# Reading a minibinder's interface with a SnoaL-like domain protein

The starting design was a 78-residue minibinder that set three β-strands against its target, a SnoaL-like domain protein from Microbacterium. All structures and changes in binding described here were predicted, not measured.

Target sequence: MTEVQNTTVKNALDRLAALDEEGFLDAFSPSGFVDDWGSIYRGRAEIDAWSSRELIGARGVLAITRVDEGATAPESGQELVVVTGDWRSSFANGPSRFEFLVVDGVISSMTIRAA

Starting design: MTIKELAENVLRMVNSSPVKLQKLISGLSEKFGMPVGKIKFEADPETDSVEFRLIKPDKDFVVVTMSREEFIEITSSL

The two are predicted to dock like this:
């Protein structure tokens, strides 16, 4: 199993695995967003509604197969964390790629695409 | 019109009309010979194409890519 080293992303994924929607949403900055195949959900209320439909509300589980971590601008506190795995939920199943941009220890964006 | 603008227009149409969404789903199901329950799609401006996530009724998804011309054709009746 590949382990996530970035503590912000690790915590967010732990909250997701626990189906803890409030804890998951808390990992995002107030202006943070989800980019789900080009659909943008910005801010807590929009991310919450989307997660209730397609992520945590769909009881999603990500079986991680690969983690790629690298700073895009390490001196500015930015880090890109890409988590790839097999996604299973009541909404959709298949190989999925979750890209997290972490800024100053907070998730600025989470982008979802096919693996 | 860019492929991104075309895709955004179609997204607005299907988000505002369940009938148009079902028509697009039916067209995709026919074109690719598989049942389709839900879809997501996004333009790729670098390749002038649209990438679709076709979610089947059993929830497994397949990813297909359409050229600009294919995308215009399948969405022309919406």
């Amino acid at each position: 199993m590949t382990e996530v080293q970035n503590t912000t992303v690790k915590n967010a994924l732990d909250r997701l695995a626990a189906l803890d929607e409030e804890g998951f949403l808390d990992a995002f900055s107030p202006s943070g967003f989800v980019d789900d195949w080009g659909s943008i959900y910005r801010g807590r209320a929009e991310i919450d509604a989307w997660s209730s439909r397609e992520l945590i509300g769909a009881r999603g589980v990500l079986a991680i197969t690969r983690v790629d971590e690298g700073a895009t601008a390490p001196e500015s506190g930015q880090e890109l964390v890409v988590v790839t795995g097999d996604w299973r939920s009541s909404f959709a199943n298949g190989p999925s790629r979750f890209e997290f941009l972490v800024v100053d220890g907070v998730i600025s964006s989470m982008t979802i695409r096919a693996a | 019109m860019t492929i991104k603008e075309l895709a955004e227009n179609v997204l607005r149409m299907v988000n505002s009309s369940p009938v148009k969404l079902q028509k697009l789903i039916s067209g995709l199901s026919e074109k690719f010979g598989m049942p389709v329950g839900k879809i997501k799609f996004e333009a790729d401006p670098e390749t002038d194409s649209v990438e679709f996530r076709l979610i089947k009724p059993d929830k497994d998804f397949v990813v297909v890519t359409m050229s600009r011309e294919e995308f215009i054709e399948i969405t022309s009746s919406l």

Two target loops framed the site. One carried W37 and G38, and the binder gathered K40, E42, E51, R53 and V63 around that tryptophan. The other carried S90, F91 and A92, and met the binder's K38, K40, I55 and K59. Just beyond it, the binder's third strand made backbone hydrogen bonds to target N93 through K59 and F61.

Salt bridges joined binder K40 to target D36 and E54, binder E42 to target R113, and binder D60 to target R88. Each design below made one substitution in the reference, meaning the best design up to that point, and was compared with it. The starting design was the first reference.

## The sheet around target W37

F41I, in the binder's first strand, was predicted to bind worse. Both phenylalanine and isoleucine only grazed target W37, but the neighboring binder residue, E42, lost its packing and hydrogen bond with target G38 and moved away from target D35. Exchanging a flat ring for a β-branched side chain may have shifted the strand, although the contacts did not establish the cause.

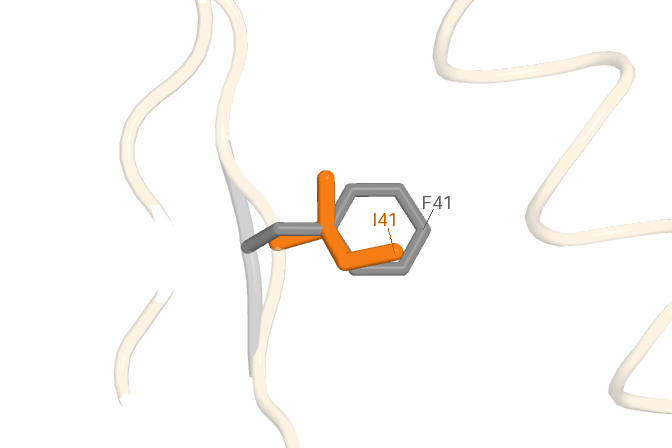
The F41I substitution, with the old side chain in gray and the new one in orange; target residues, blue in close-ups, are too distant to appear here. Throughout, dashed lines are the polar contacts of just the one model drawn; the text goes by what most predictions agree on, which may be fewer bonds.

V63F, in the third strand, was strongly disfavored by the calculation. Valine had rested against target W37, and with phenylalanine in its place the binder could not be reliably positioned on the target. The space beside the tryptophan was probably too tight for a second aromatic ring.

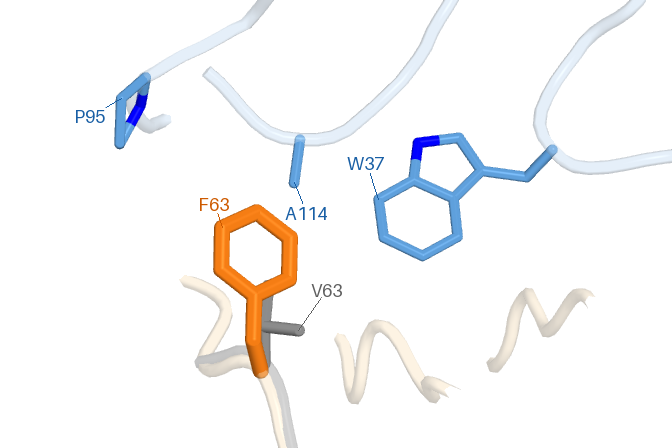
V63F alongside target W37, P95 and A114.

## The third strand along target N93

K59G reduced predicted binding. The lysine had lain across target S90, F91 and A92, whereas glycine kept only the backbone hydrogen bond with N93. New hydrogen bonds appeared from binder K38 to the target's F91 backbone and between binder D58 and target N93, but they apparently did not make up for the missing side chain.

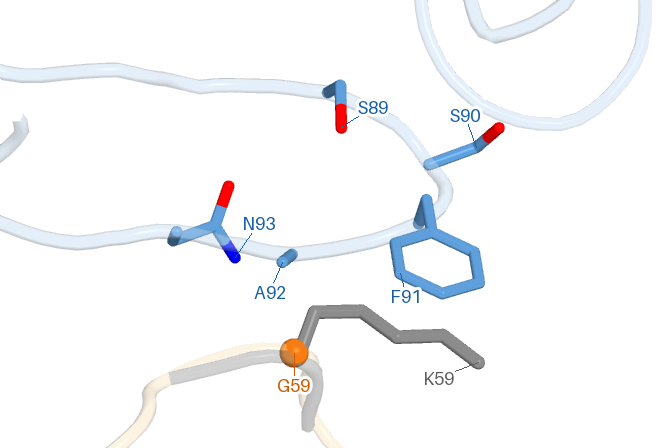
K59G beside the target stretch from S89 to N93.

With D60E, predicted binding was essentially unchanged. Aspartate had formed a salt bridge with target R88 and a hydrogen bond to N93. Glutamate, one carbon longer, kept just the salt bridge, which suggested that this hydrogen bond to N93 was dispensable. The reference kept D60.

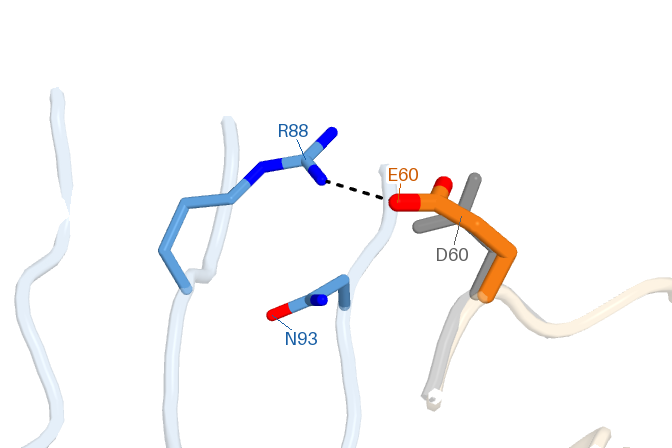
D60E with target R88 and N93.

K59L was predicted to bind far worse. In place of lysine's packing on the target loop and its backbone bond to N93, there was no dependable bound arrangement to inspect. Since leucine fared worse than glycine, lost packing alone seemed an insufficient explanation. Its forked, nonpolar end may have fitted poorly where a slender chain with a polar tip had been.

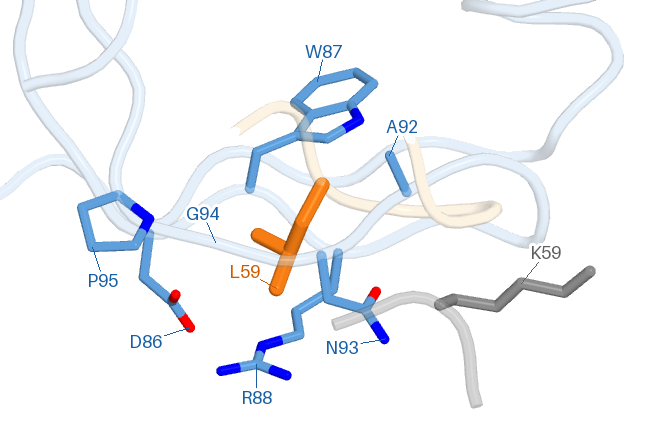
K59L overlaid on the reference pose, near target residues including R88, A92, N93 and P95.

## The first two strands and their charged neighbors

Predicted affinity was much lower with F52V, in the second strand. The phenylalanine had made only glancing contact with target W37, yet the valine design yielded no convincing complex. So little contact could hardly explain the loss. The large ring may instead have supported the binder's own fold.

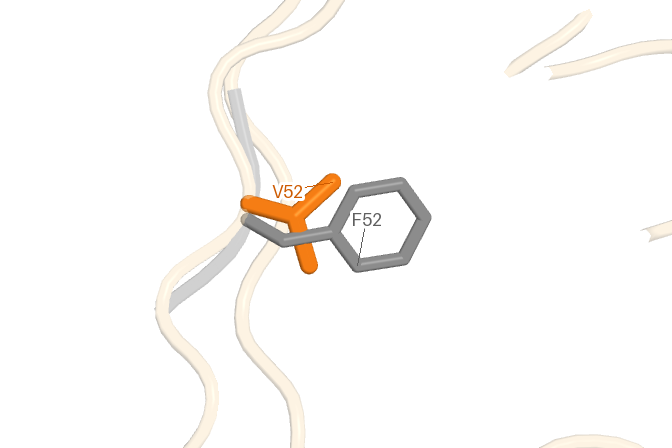
F52V superimposed on the reference pose, with no target residue near enough to draw.

E42D was strongly favored by the calculation and became the new reference. Like glutamate, aspartate packed against target W37 and G38, formed a salt bridge with R113 and sat near the negative charge of D35. It gave up the hydrogen bond to the G38 backbone. Across the sheet, binder F61 gained contact with target A92, and binder V63 with target A114. A plausible reading was that the shorter acid let the sheet settle more closely while preserving its charge pairing.

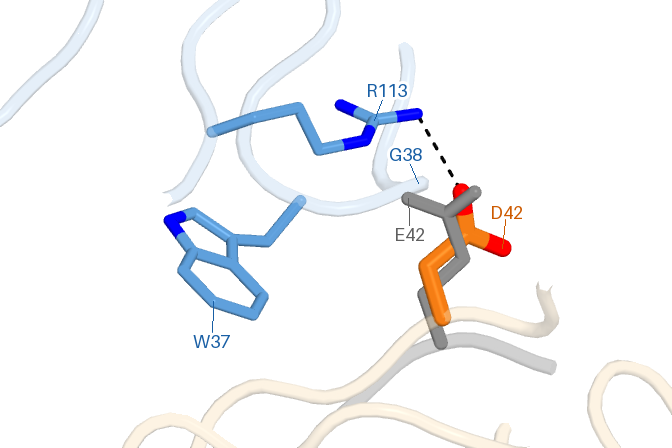
E42D among target W37, G38 and R113.

K40T, made with D42 now in place, greatly reduced predicted binding. The lysine had packed against target D36, W37 and F91 while forming salt bridges with D36 and E54. The threonine design had no trustworthy placement on the target. Lysine offers both a long hydrocarbon stem and a positive tip, and a short, neutral side chain probably could replace neither.

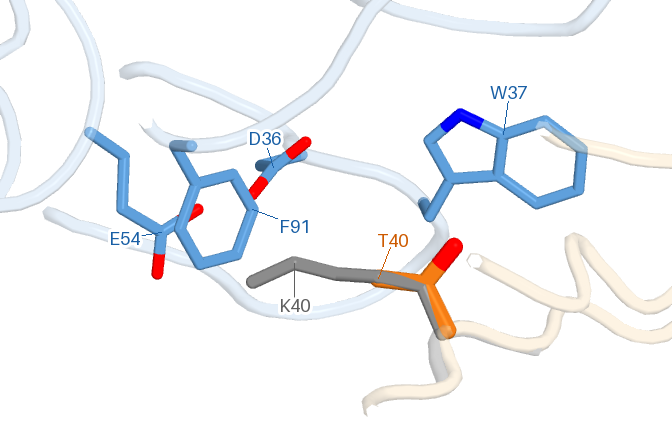
K40T laid over the reference pose, with target D36, W37, E54 and F91.

R53Q was predicted to bind better, and it joined E42D in the reference. Arginine and glutamine both leaned on target W37, so the contacts offered no direct explanation. One possibility was that a smaller, neutral side chain was easier to accommodate in the crowd around the tryptophan, which already included the binder's positively charged K40.

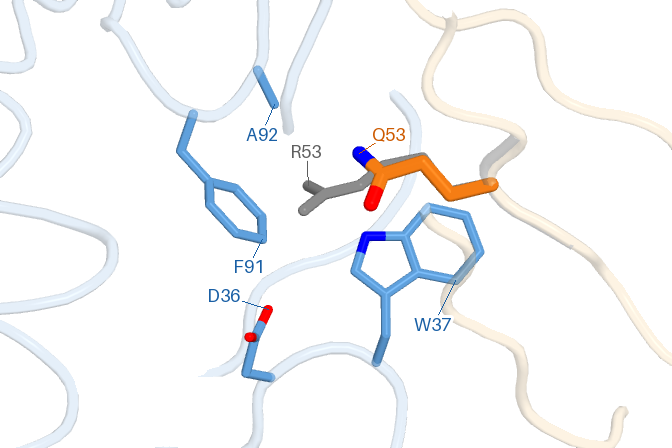
R53Q with target D36, W37, F91 and A92.

## Side chains facing the two target loops

V63I left predicted binding about the same and was not carried forward. Isoleucine touched target W37 and A114 just as valine had, while binder D42 no longer sat close to target D35. Taken with V63F, this suggested that the position had room for one more carbon on a β-branched side chain, but not for a phenyl ring.

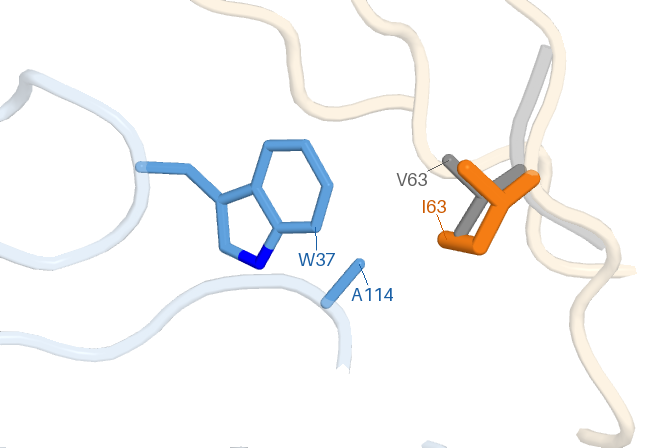
V63I next to target W37 and A114.

K59Q was neither favored nor disfavored by the calculation, so K59 stayed. Glutamine lost the contact with target S90 but kept the packing on F91 and A92 and the backbone bond with N93. Binder K38 also gained a hydrogen bond to the target's F91 backbone. A positive charge thus seemed unnecessary at position 59. What lysine and glutamine shared, and glycine and leucine lacked, was a long, flexible side chain with a polar end.

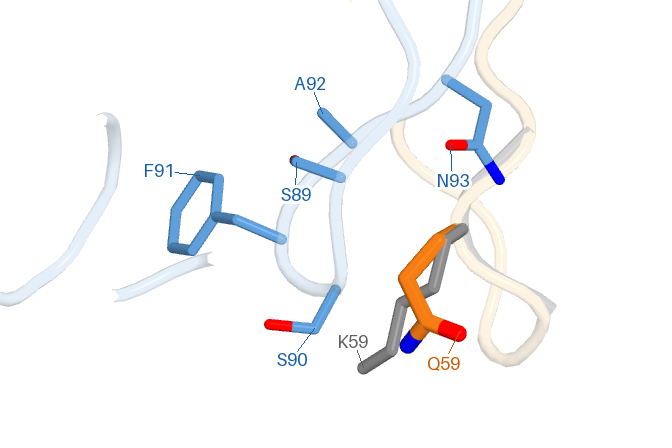
K59Q along target S89, S90, F91, A92 and N93.

Q53S was predicted to bind about as well as the reference, which retained glutamine. Serine still reached target W37, although binder V63 lost its contacts with target W37 and A114. The result fitted the idea that position 53 suited a neutral, polar residue without needing glutamine's full length.

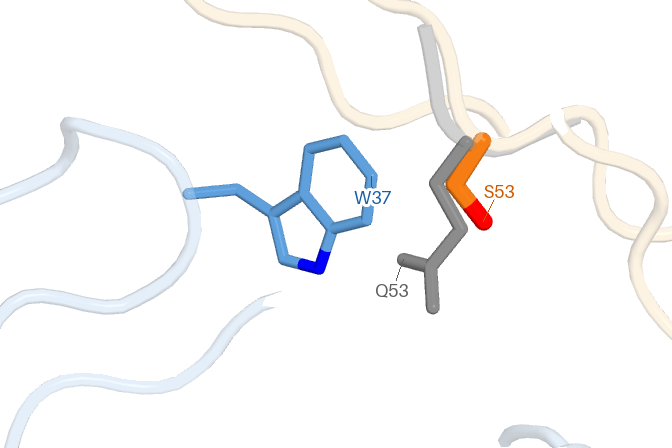
Q53S against target W37.

## The first helix and the second strand

L11D, in the binder's first helix, made no appreciable difference to predicted affinity. Leucine had just brushed target G38 and S39, and aspartate made no persistent contact with the target. That so sharp a change in chemistry was tolerated suggested that this position contributed little to the interface.

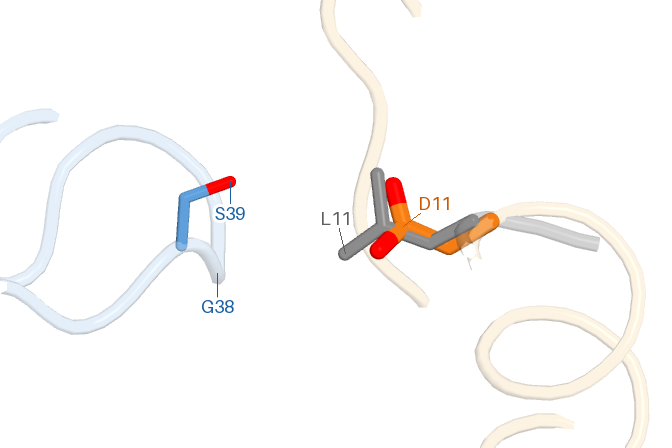
L11D near target G38 and S39.

Predicted binding was greatly reduced by I55W. Isoleucine had fitted against target F91 and A92 from the second strand, and the calculation found no reliable binding mode with tryptophan there. The double ring was probably too bulky to sit against this loop, whatever extra hydrophobic surface it offered.

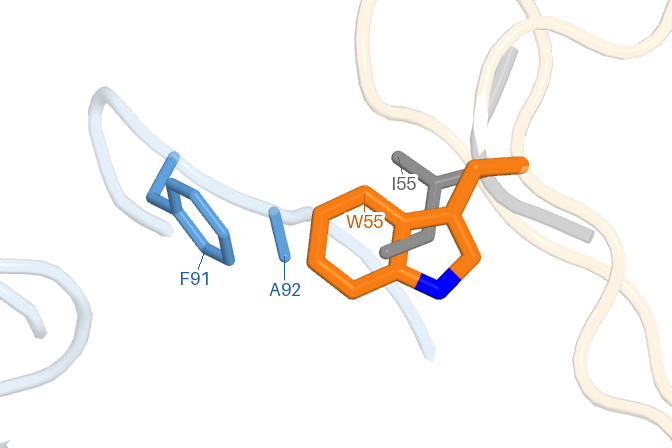
I55W facing target F91 and A92.

L11V left predicted binding effectively unchanged. The shorter valine did not maintain leucine's faint contact with target G38 and S39. With both an acid and a small hydrophobic residue tolerated, that contact appeared expendable. The reference kept its leucine.

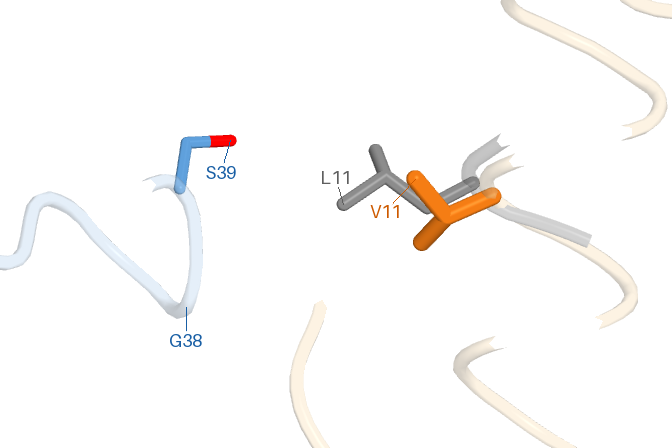
L11V with target G38 and S39.

Q53D was predicted to bind much worse. Aspartate still packed against target W37, and the only other change was that binder D42 moved away from target D35, so the contacts did not account for the loss. Charge was a reasonable suspect. The substitution added an acid to a binder surface already carrying D42 and E51, opposite a target patch containing D35, D36 and E54. Repulsion, or the cost of partly burying a charge, would fit the better showing of neutral glutamine and serine.

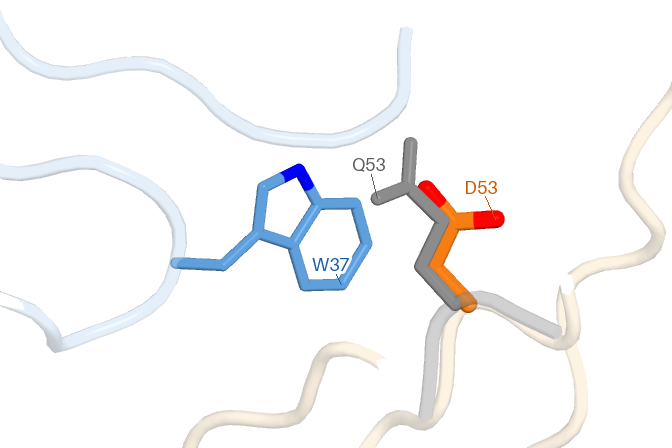
Q53D beside target W37.

## The outer strands

With F41H, predicted affinity stayed about level, and the substitution was not kept. Histidine skimmed target W37 as phenylalanine had, while binder D42 lost its packing on target G38 and its proximity to D35. A flat ring may have preserved something that isoleucine could not, though F41I was made before E42D and R53Q, so the comparison was imperfect.

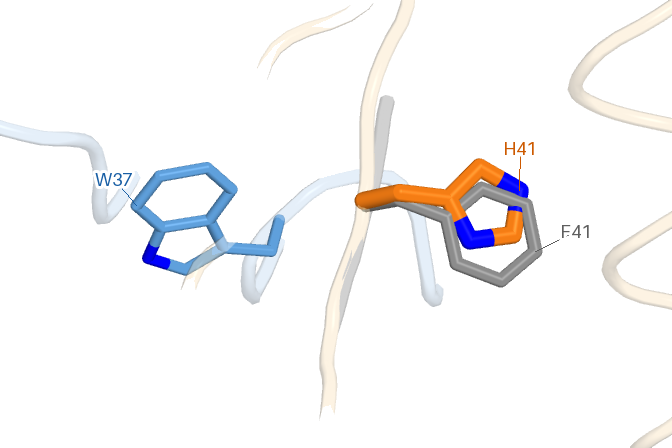
F41H near target W37.

K38R was predicted to bind about equally well, leaving lysine in the reference. Both side chains lay against target F91, and arginine added no new interaction. Either long, basic residue seemed able to cover that part of the aromatic ring.

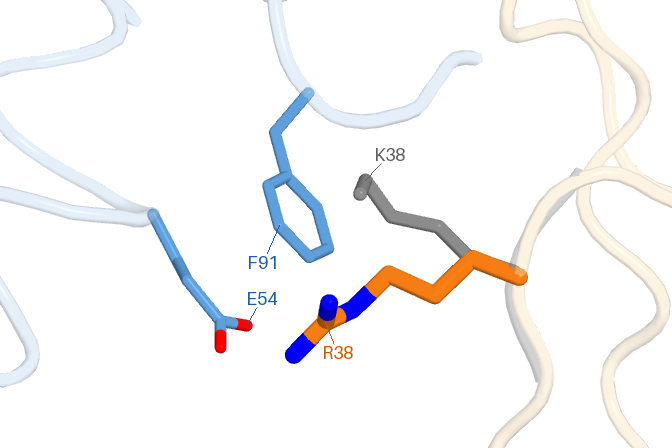
K38R with target E54 and F91.

D60N also left predicted binding much as it was and was not adopted. Asparagine replaced the salt bridge to target R88 with a hydrogen bond and dropped the bond to N93, while binder K59 lost touch with target S90. Together with D60E, this suggested that a polar partner for R88 was sufficient, with or without a negative charge.

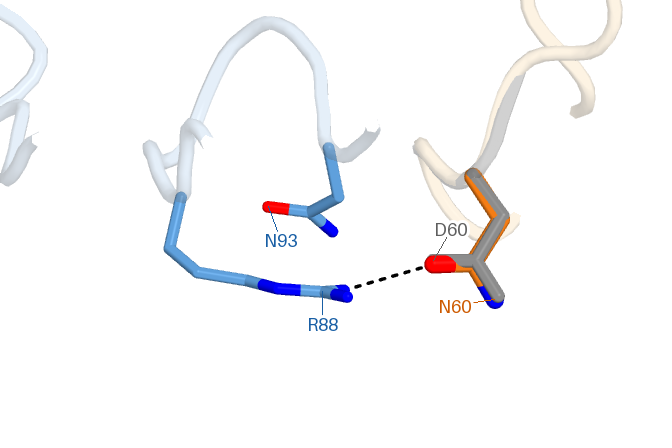
D60N alongside target R88 and N93.

## The interface as a whole

The best design of the series was E42D+R53Q. It was predicted to bind far better than the starting design, and its interface was modelled with confidence.

Final sequence: MTIKELAENVLRMVNSSPVKLQKLISGLSEKFGMPVGKIKFDADPETDSVEFQLIKPDKDFVVVTMSREEFIEITSSL

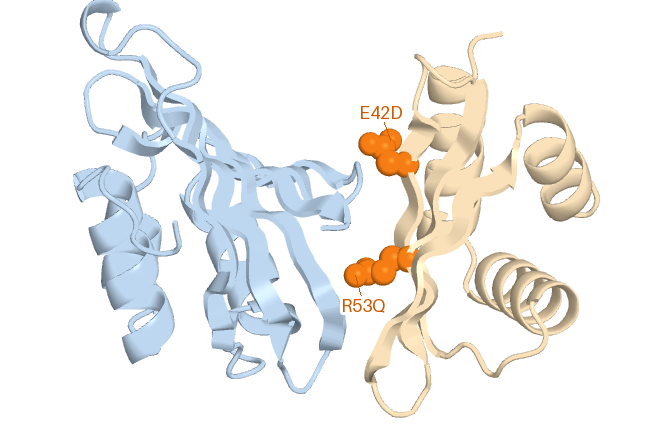
The whole final complex, with the target in pale blue, the binder in pale orange and the side chains of E42D+R53Q as orange spheres.

Against this target, the predictions favored a sheet that fitted closely around target W37 and F91, with backbone hydrogen bonds from binder positions 59 and 61 to target N93. On the binder's first strand, they favored lysine at 40, long enough to touch both aromatic rings and pair with target D36 and E54. At 42, aspartate was strongly preferred to glutamate as the partner for target R113.

Elsewhere on the binder, the calculation favored a neutral, polar residue at 53, either glutamine or serine, and a long side chain with a polar tip at 59, either lysine or glutamine. The hydrophobic contacts were best served by moderate, β-branched side chains: isoleucine at 55, and valine or isoleucine at 63. Phenylalanine at 52, and probably a ring at 41, were worth keeping despite scant contact with the target. Positions 11, 38 and 60 accepted every substitution tried, without predicted gain.

The changes to avoid, by these predictions, were large aromatic rings at binder positions 55 and 63, aspartate at 53, leucine or glycine at 59, isoleucine at 41, and short replacements for K40 or F52.